Worked problems: a nanobody against a Lactobacillales esterase

The target is an esterase from Lactobacillales, possibly one domain of it; the binder is a nanobody.

Target sequence: MHFESRSHYSSNLGGEMEFNVYGHGGKIFLVFPSSGGSPNEYADFGMVSACQTFIDQGLVTFYTPNSFDNESWLAKDKSPHEMAAAHDAYDRYIVEELVPLIKYERNYYGALGVTGCSMGGLSCR

Starting nanobody, the first baseline: QVQLQESGGGLVQPGGSLRLSCAASGDISSLLLMGWYRQSPGKQRELVATINNEGDTDHVYSVKGRFTISRENAKNAWYLQMNSLKPEDTGVYYCHAMDEKYRFSWGQGTQVTVSS

A model of the two together, with the target as the first chain:
């Protein structure tokens, strides 16, 4: 199974963002972690293994970014405005940096599959 | 990181044309991806068009056949030719680029208003 642990600097977040890649072709899914989750979370809950046949056949690829919320919005001393700004910055990172990166490196012009923090939200169908 | 500046925005009537330019502070031949986003009032910023370091272009469905991205390495610039403009094309247009380290740079935006 193809696997990469990646990182790049994000100007929207002001720091290095980590993400994992599982696969080498097919439908591209962007899998968001739960609050405080790592790029490994989807695999740690067995979801990558459950899809391994599809991944190995080049039918699906997962991009699993890190959360950014452990340091930004869970901090006790942040105001509601600072927490809202952190959420907005994460959304901008996804839309403006990670999605274009995925489309570039996969030469992928189809719709990306997207799932939230739920372990059962992504279908391997 | 490269610094980017948009120009060419303005007010135009429906059916009109505009050409946006993105000027880069340095050599663009090493950039992996160059492109344009737009943000309409009350909406999220959305991708419009991209051109990669191989010259391959991509345009979102809503602008295909009307907008054309191009680049000119000798001038360290890329362009968005916008034809057959519609009121729904109104927004702030931002250029962006990804370098060889996968870092993104953005311009400050140029206003495009399509109204009679």

Every structure and every binding effect described here is a computed prediction, not a measurement.

1. Problem: Two mutations are made together, L31F in CDR1 and D58K in CDR2. In the baseline, L31 has no steady contact with the target, while D58 packs against target Y109. Would L31F plus D58K help or hurt the predicted interaction with the target?
Solution: Hurt, by prediction, and plainly; the baseline stays. K58 still lies against target Y109 and F31 still finds no steady partner, but the modelled binder shifts. L32 loses target Y104, L33 loses target P100, and Y37 loses its hydrogen bond to the backbone of target V95. New contacts from R45, L47 and F104 don't make up for this. Reversing the charge at 58 may contribute, though the pair can't be separated.

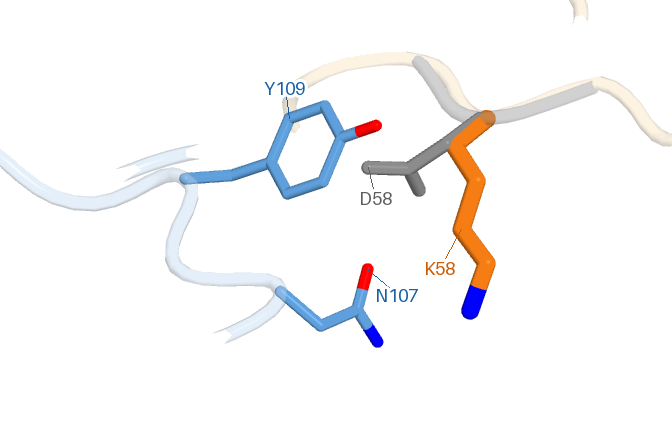
Close-up of D58K, old side chain gray, new one orange, target N107 and Y109 blue, with the old binder laid onto the new pose. Only one of the repeated predictions is pictured each time, with dashes for its possible hydrogen bonds; the discussion ignores those that don't recur across predictions.

2. Problem: N52, in CDR2, packs against target Y104. Sort N52M into one of three predicted bins: stronger binder, weaker binder, or no change.
Solution: Weaker binder, by a large predicted margin, so the baseline is kept. The model no longer settles on a reliable placement, and M52's contacts can't be read. A likely reason is that M is longer than N and lacks its polar amide, so it replaces a compact polar group with a bulkier greasy one.

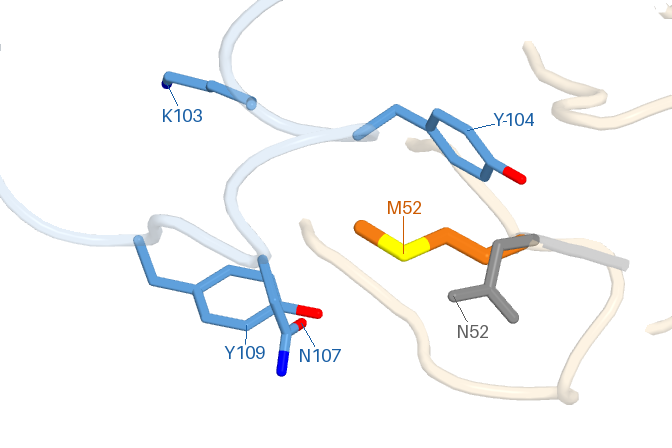
Close-up of N52M with target K103, Y104, N107 and Y109.

3. Problem: This mutant carries D58N in CDR2 and K101S in CDR3. D58 packs against target Y109; K101 only grazes target H8. Could you say whether the pair is predicted to be a favourable change for binding the target?
Solution: No, unfavourable, and the predicted loss is large. The baseline is unchanged. Neither new residue has a trustworthy modelled position. N is nearly the same size as D but carries no charge, so the lost negative charge may matter; K101S could equally be involved.

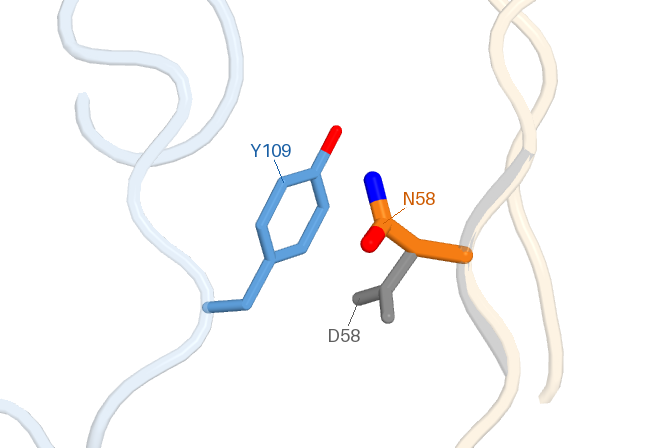
Close-up of D58N with target Y109, the mutant laid onto the earlier design's pose.

4. Problem: Now D58 is changed alone, to T, which is smaller and uncharged. The D it replaces packs against target Y109. Predict the direction in which D58T shifts affinity for the target.
Solution: Downward; affinity likely drops, and far. The baseline stands. The complex can't be modelled with confidence, so T58 shows no dependable contacts. With no second mutation to share the blame, position 58 itself is sensitive. Loss of the acidic group is a plausible cause, although the contacts reveal no charged partner for it.

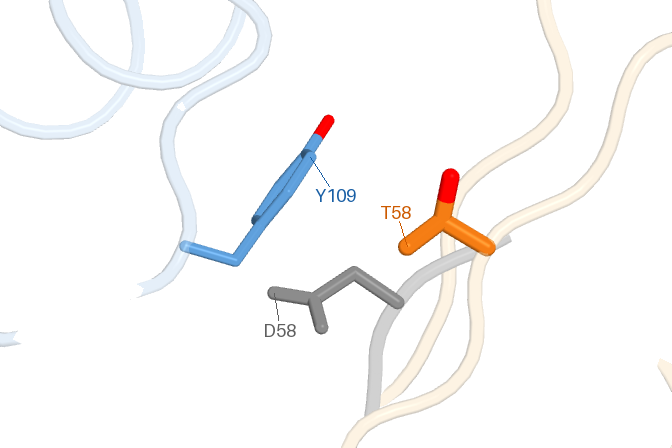
Close-up of D58T with target Y109.

5. Problem: L32V in CDR1 and M98L in CDR3 both swap one hydrophobic side chain for another. L32 packs on target Y104, and M98 on target L101 and Y104. Would this pair help or hurt the predicted interaction?
Solution: Hurt, and badly, according to the prediction; the mutant is dropped. No reliable pose remains from which to read V32 or L98. Both replacements stay greasy, so hydrophobicity alone doesn't seem to be enough. Side-chain size and shape may matter here, but the two effects are tangled.

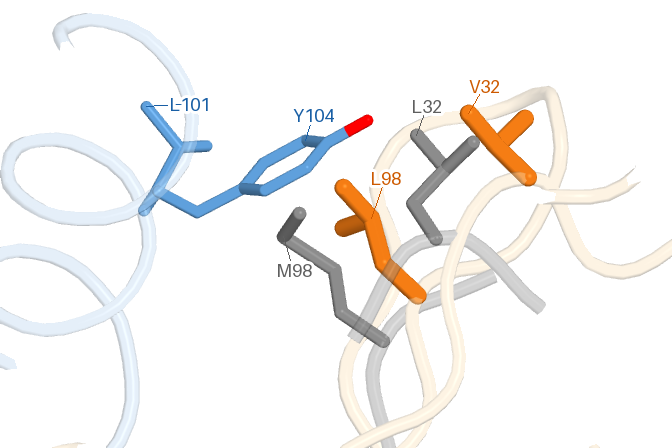
Close-up of M98L and L32V with target L101 and Y104.

6. Problem: F104, in CDR3, packs against target E97 and P100. Sort F104W into a predicted bin: stronger binder, weaker binder, or no change.
Solution: Weaker binder, with a large predicted loss. The baseline keeps F104. The model finds no dependable position for W104. Since W is also aromatic and hydrophobic, its greater size is the likelier problem: the space beside target E97 and P100 may not admit a larger ring system.

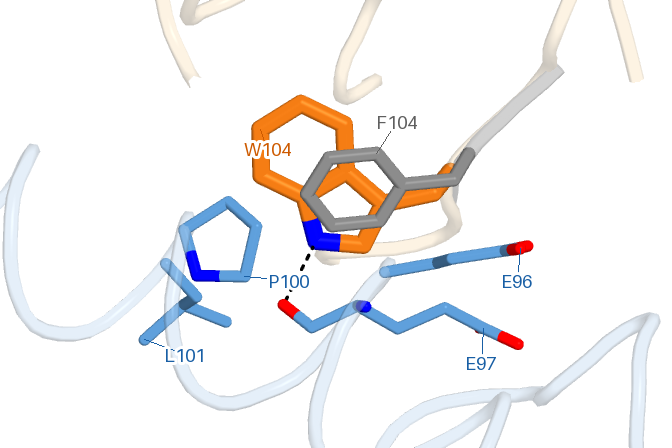
Close-up of F104W with target E96, E97, P100 and L101.

7. Problem: K101, in CDR3, makes only slight contact with target H8. Is K101N, on its own, predicted to be a favourable change for binding the target?
Solution: Yes, favourable, and K101N joins the baseline. N101 touches target H8 as lightly as K101 did. The visible gain is elsewhere: N53, in CDR2, now forms a hydrogen bond to target Y104. Removing a positive charge near H8, which can itself be positive, may help, but the contacts don't establish this.

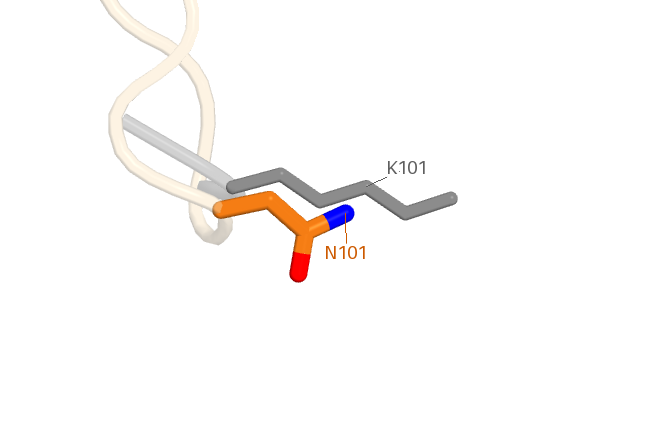
Close-up of K101N, with no target residue close enough to be drawn.

8. Problem: With N101 in place, two more mutations are tried: L32N in CDR1 and F104L in CDR3. L32 packs on target Y104; F104 packs on target E97 and P100. Predict the direction in which the pair shifts affinity.
Solution: Downward; affinity likely drops by a wide margin. The baseline is not updated. No confident placement survives for either residue. L32N puts a polar amide where a greasy chain met an aromatic ring, and F104L gives up a ring. Either could be costly, and this mutant can't say which.

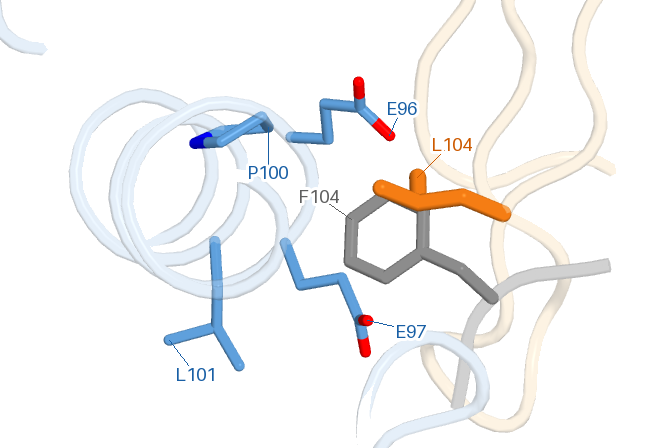
Close-up of F104L with target E96, E97, P100 and L101.

9. Problem: M98S and Y102V both fall in CDR3. M98 packs on target L101 and Y104. Y102 packs on target H8, L101 and Y104, and its backbone hydrogen-bonds to H8. Would the double mutant help or hurt predicted binding?
Solution: Hurt, severely, in the prediction, and the baseline carries on unchanged. The contacts of S98 and V102 can't be determined. Both new side chains are smaller, so hydrophobic cover over target L101 and Y104 probably shrinks, with the share of each mutation unknown.

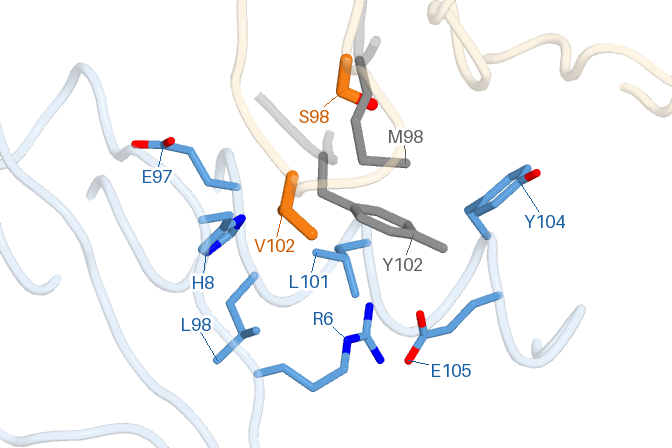
Close-up of Y102V and M98S with nearby target residues including R6, H8, L101 and Y104, the mutant laid onto the earlier design's pose.

10. Problem: D58E lengthens an acidic side chain in CDR2 that packs on target Y109. Y102N, in CDR3, replaces the aromatic residue just described with a small polar one. Into which predicted bin does the pair fall: stronger binder, weaker binder, or no change?
Solution: Stronger binder, by prediction, so E58 and N102 enter the baseline. E58 keeps the contact with target Y109 and the negative charge. N102 keeps the backbone hydrogen bond to target H8 and adds a hydrogen bond to target R6, while giving up Y104. A polar amide suits charged R6, which may explain part of the gain; the pair leaves the credit undivided.

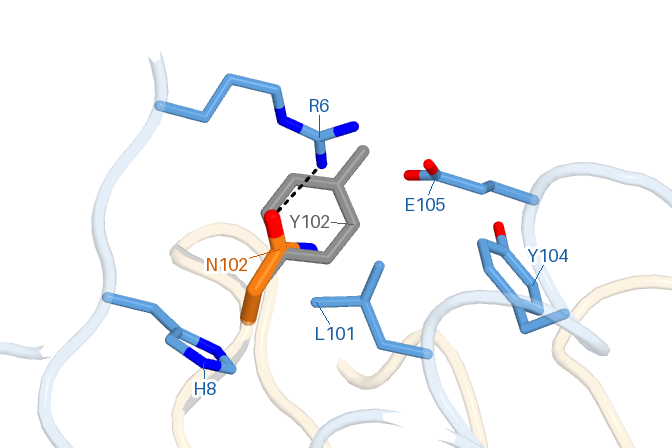
Close-up of Y102N with target R6, H8, L101, Y104 and E105.

11. Problem: In CDR3, N101Y and R103I are made together. N101 lightly touches target H8, and R103 packs on target Y9. Is this predicted to be a favourable change for binding?
Solution: No, unfavourable, with a large predicted drop. N101 and R103 stay in the baseline. The mutant has no reliable modelled pose. Y101 adds bulk, while I103 loses the positive charge and length of R; either change could be disruptive.

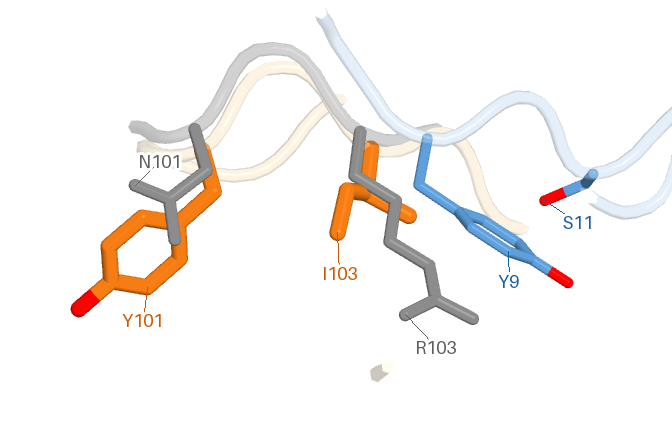
Close-up of R103I and N101Y with target Y9 and S11.

12. Problem: E58, in CDR2, packs on target Y109. Predict the direction in which E58K shifts affinity for the target.
Solution: Downward; affinity likely drops a great deal, and E58 is retained. K58 does keep target Y109 and even gains a hydrogen bond to target N107. Yet the binder moves: L32 and N52 lose target Y104, and so does N53 its hydrogen bond there. Reversing the charge is the probable trigger, and a new local bond doesn't offset the wider losses.

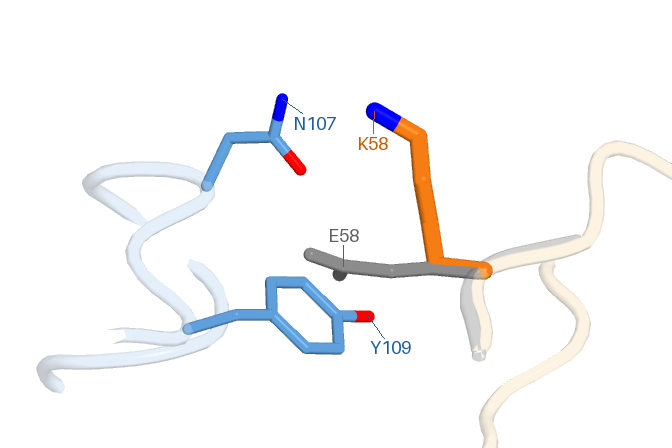
Close-up of E58K with target N107 and Y109, the old binder laid onto the new pose.

13. Problem: E54R in CDR2 and H96N in CDR3 both alter residues with no steady target contact. Would the pair help or hurt the predicted interaction?
Solution: Help, by prediction, and both mutations pass into the baseline. The R54 side chain packs on target Y104 and hydrogen-bonds to its backbone. N96 only brushes target E96, and L33 regains contact with target P100. The long, polar R probably supplies much of the new contact, but H96N isn't tested separately.

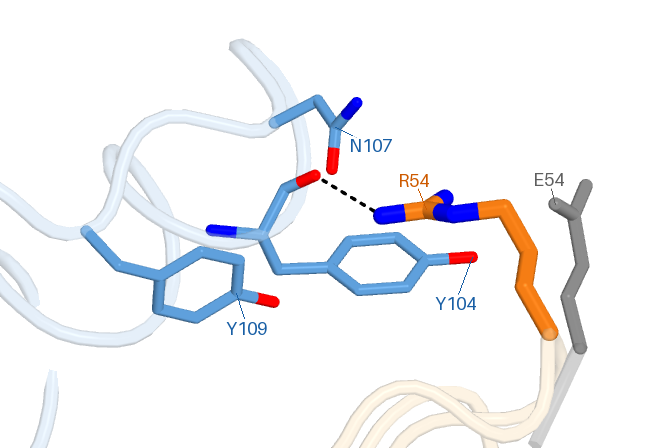
Close-up of E54R with target Y104, N107 and Y109.

14. Problem: N96H restores the earlier H in CDR3, and F104L comes with it. N96 barely meets target E96; F104 packs on target E97 and P100. Sort the pair by prediction: stronger binder, weaker binder, or no change.
Solution: Weaker binder, far weaker in the prediction, leaving the baseline as it was. Neither side chain can be placed with confidence. The loss of F104's aromatic ring is a reasonable suspect, since N96 had little contact to lose, but the pairing prevents a firm verdict.

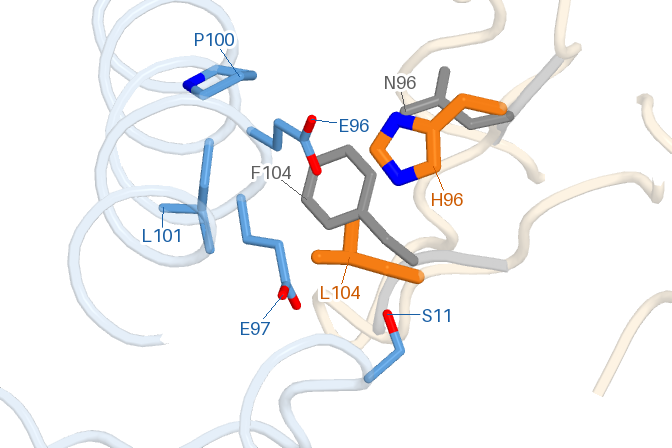
Close-up of F104L and N96H with target S11, E96, E97, P100 and L101, the mutant laid onto the earlier design's pose.

15. Problem: N101S and N102Y are neighbours in CDR3. N101 grazes target H8. N102 hydrogen-bonds to target R6, packs on target H8 and L101, and uses its backbone to hydrogen-bond to H8. Is the pair predicted to be favourable for binding?
Solution: Neutral, neither favourable nor harmful in the prediction; the baseline is kept. S101 still grazes H8. Y102 keeps the backbone bond and packs on L101, but the bond to R6 is gone. That bond may therefore be worth little, or N101S may compensate for it.

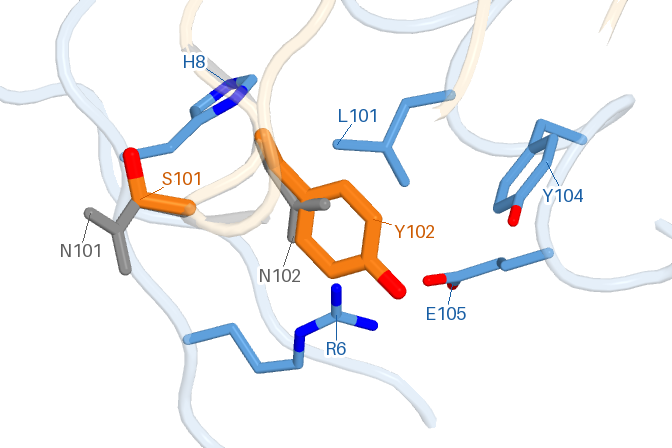
Close-up of N102Y and N101S with target R6, H8, L101, Y104 and E105.

16. Problem: CDR1 takes L32I and L33H. L32 packs on target Y104, and L33 on target P100. Predict the direction in which the pair shifts affinity.
Solution: Downward; affinity likely drops, plainly though not drastically. The baseline holds. I32 still packs on Y104, whereas H33 has only faint contact with P100 and Y104. A more polar side chain at 33 probably suits this greasy contact less well, though L32I may also contribute.

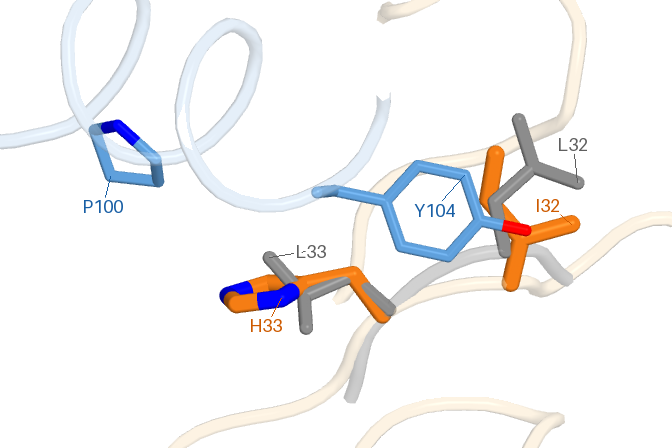
Close-up of L32I and L33H with target P100 and Y104.

17. Problem: N102R and R103G are made side by side in CDR3. N102 bonds to target R6 and H8 as before, and R103 packs on target Y9. Would the pair help or hurt predicted binding?
Solution: Hurt, and heavily, by prediction; the baseline survives intact. No trustworthy pose shows where R102 goes. It would bring positive charge towards target R6, while G103 has no side chain to cover Y9. Both are plausible faults, and they can't be told apart.

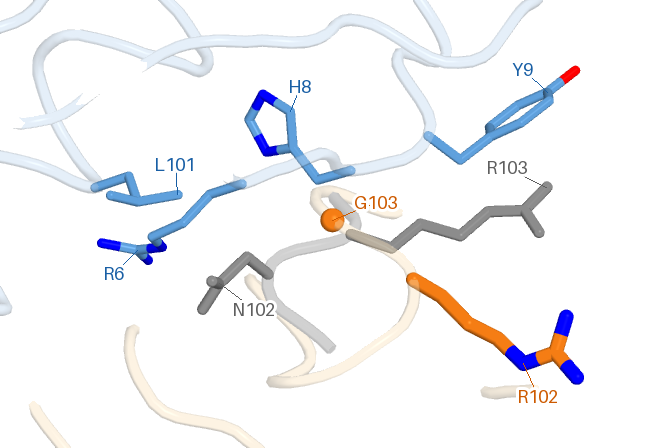
Close-up of N102R and R103G with target R6, H8, Y9 and L101, the mutant laid onto the earlier design's pose.

The overall best is therefore the baseline set by E54R plus H96N, which also carries K101N, D58E and Y102N. It is predicted to bind far better than the starting nanobody.

Final sequence: QVQLQESGGGLVQPGGSLRLSCAASGDISSLLLMGWYRQSPGKQRELVATINNRGDTEHVYSVKGRFTISRENAKNAWYLQMNSLKPEDTGVYYCNAMDENNRFSWGQGTQVTVSS

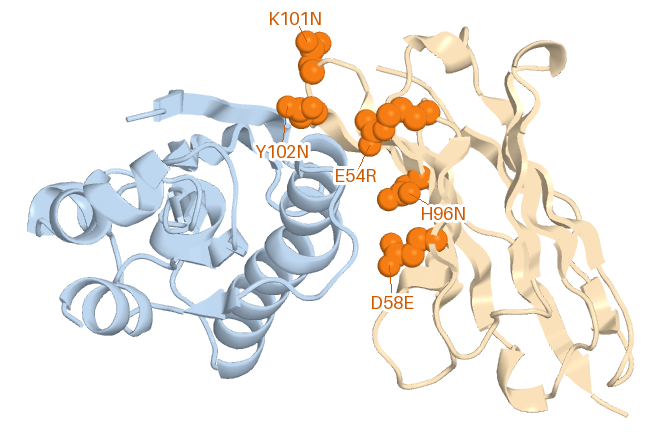
The whole final complex, target pale blue and binder pale orange, with the side chains that differ from the start as orange spheres.

What this target wants from a binder, as the predictions have it, is a hydrophobic core edged with well-placed polar groups. L32, L33, M98 and F104 cover target Y104, P100, L101 and E97. The predictions favor keeping them: F104W fails alone, and the other changes there fail in pairs. At 52, a compact polar N is favored over M. At 58, an acidic side chain is favored; T fails alone, as does K in place of E.

At 54, a long R that reaches the backbone of target Y104 looks useful, with some credit possibly due to N96. At 101, N is favored over K, and S may do as well. At 102, N and Y seem similarly acceptable, while R is suspect near target R6. R103, against target Y9, is best left alone, though it was only changed alongside a neighbour. Above all, the predictions advise against judging a mutation by one new bond: E58K gains one and still loses much of the surrounding interface.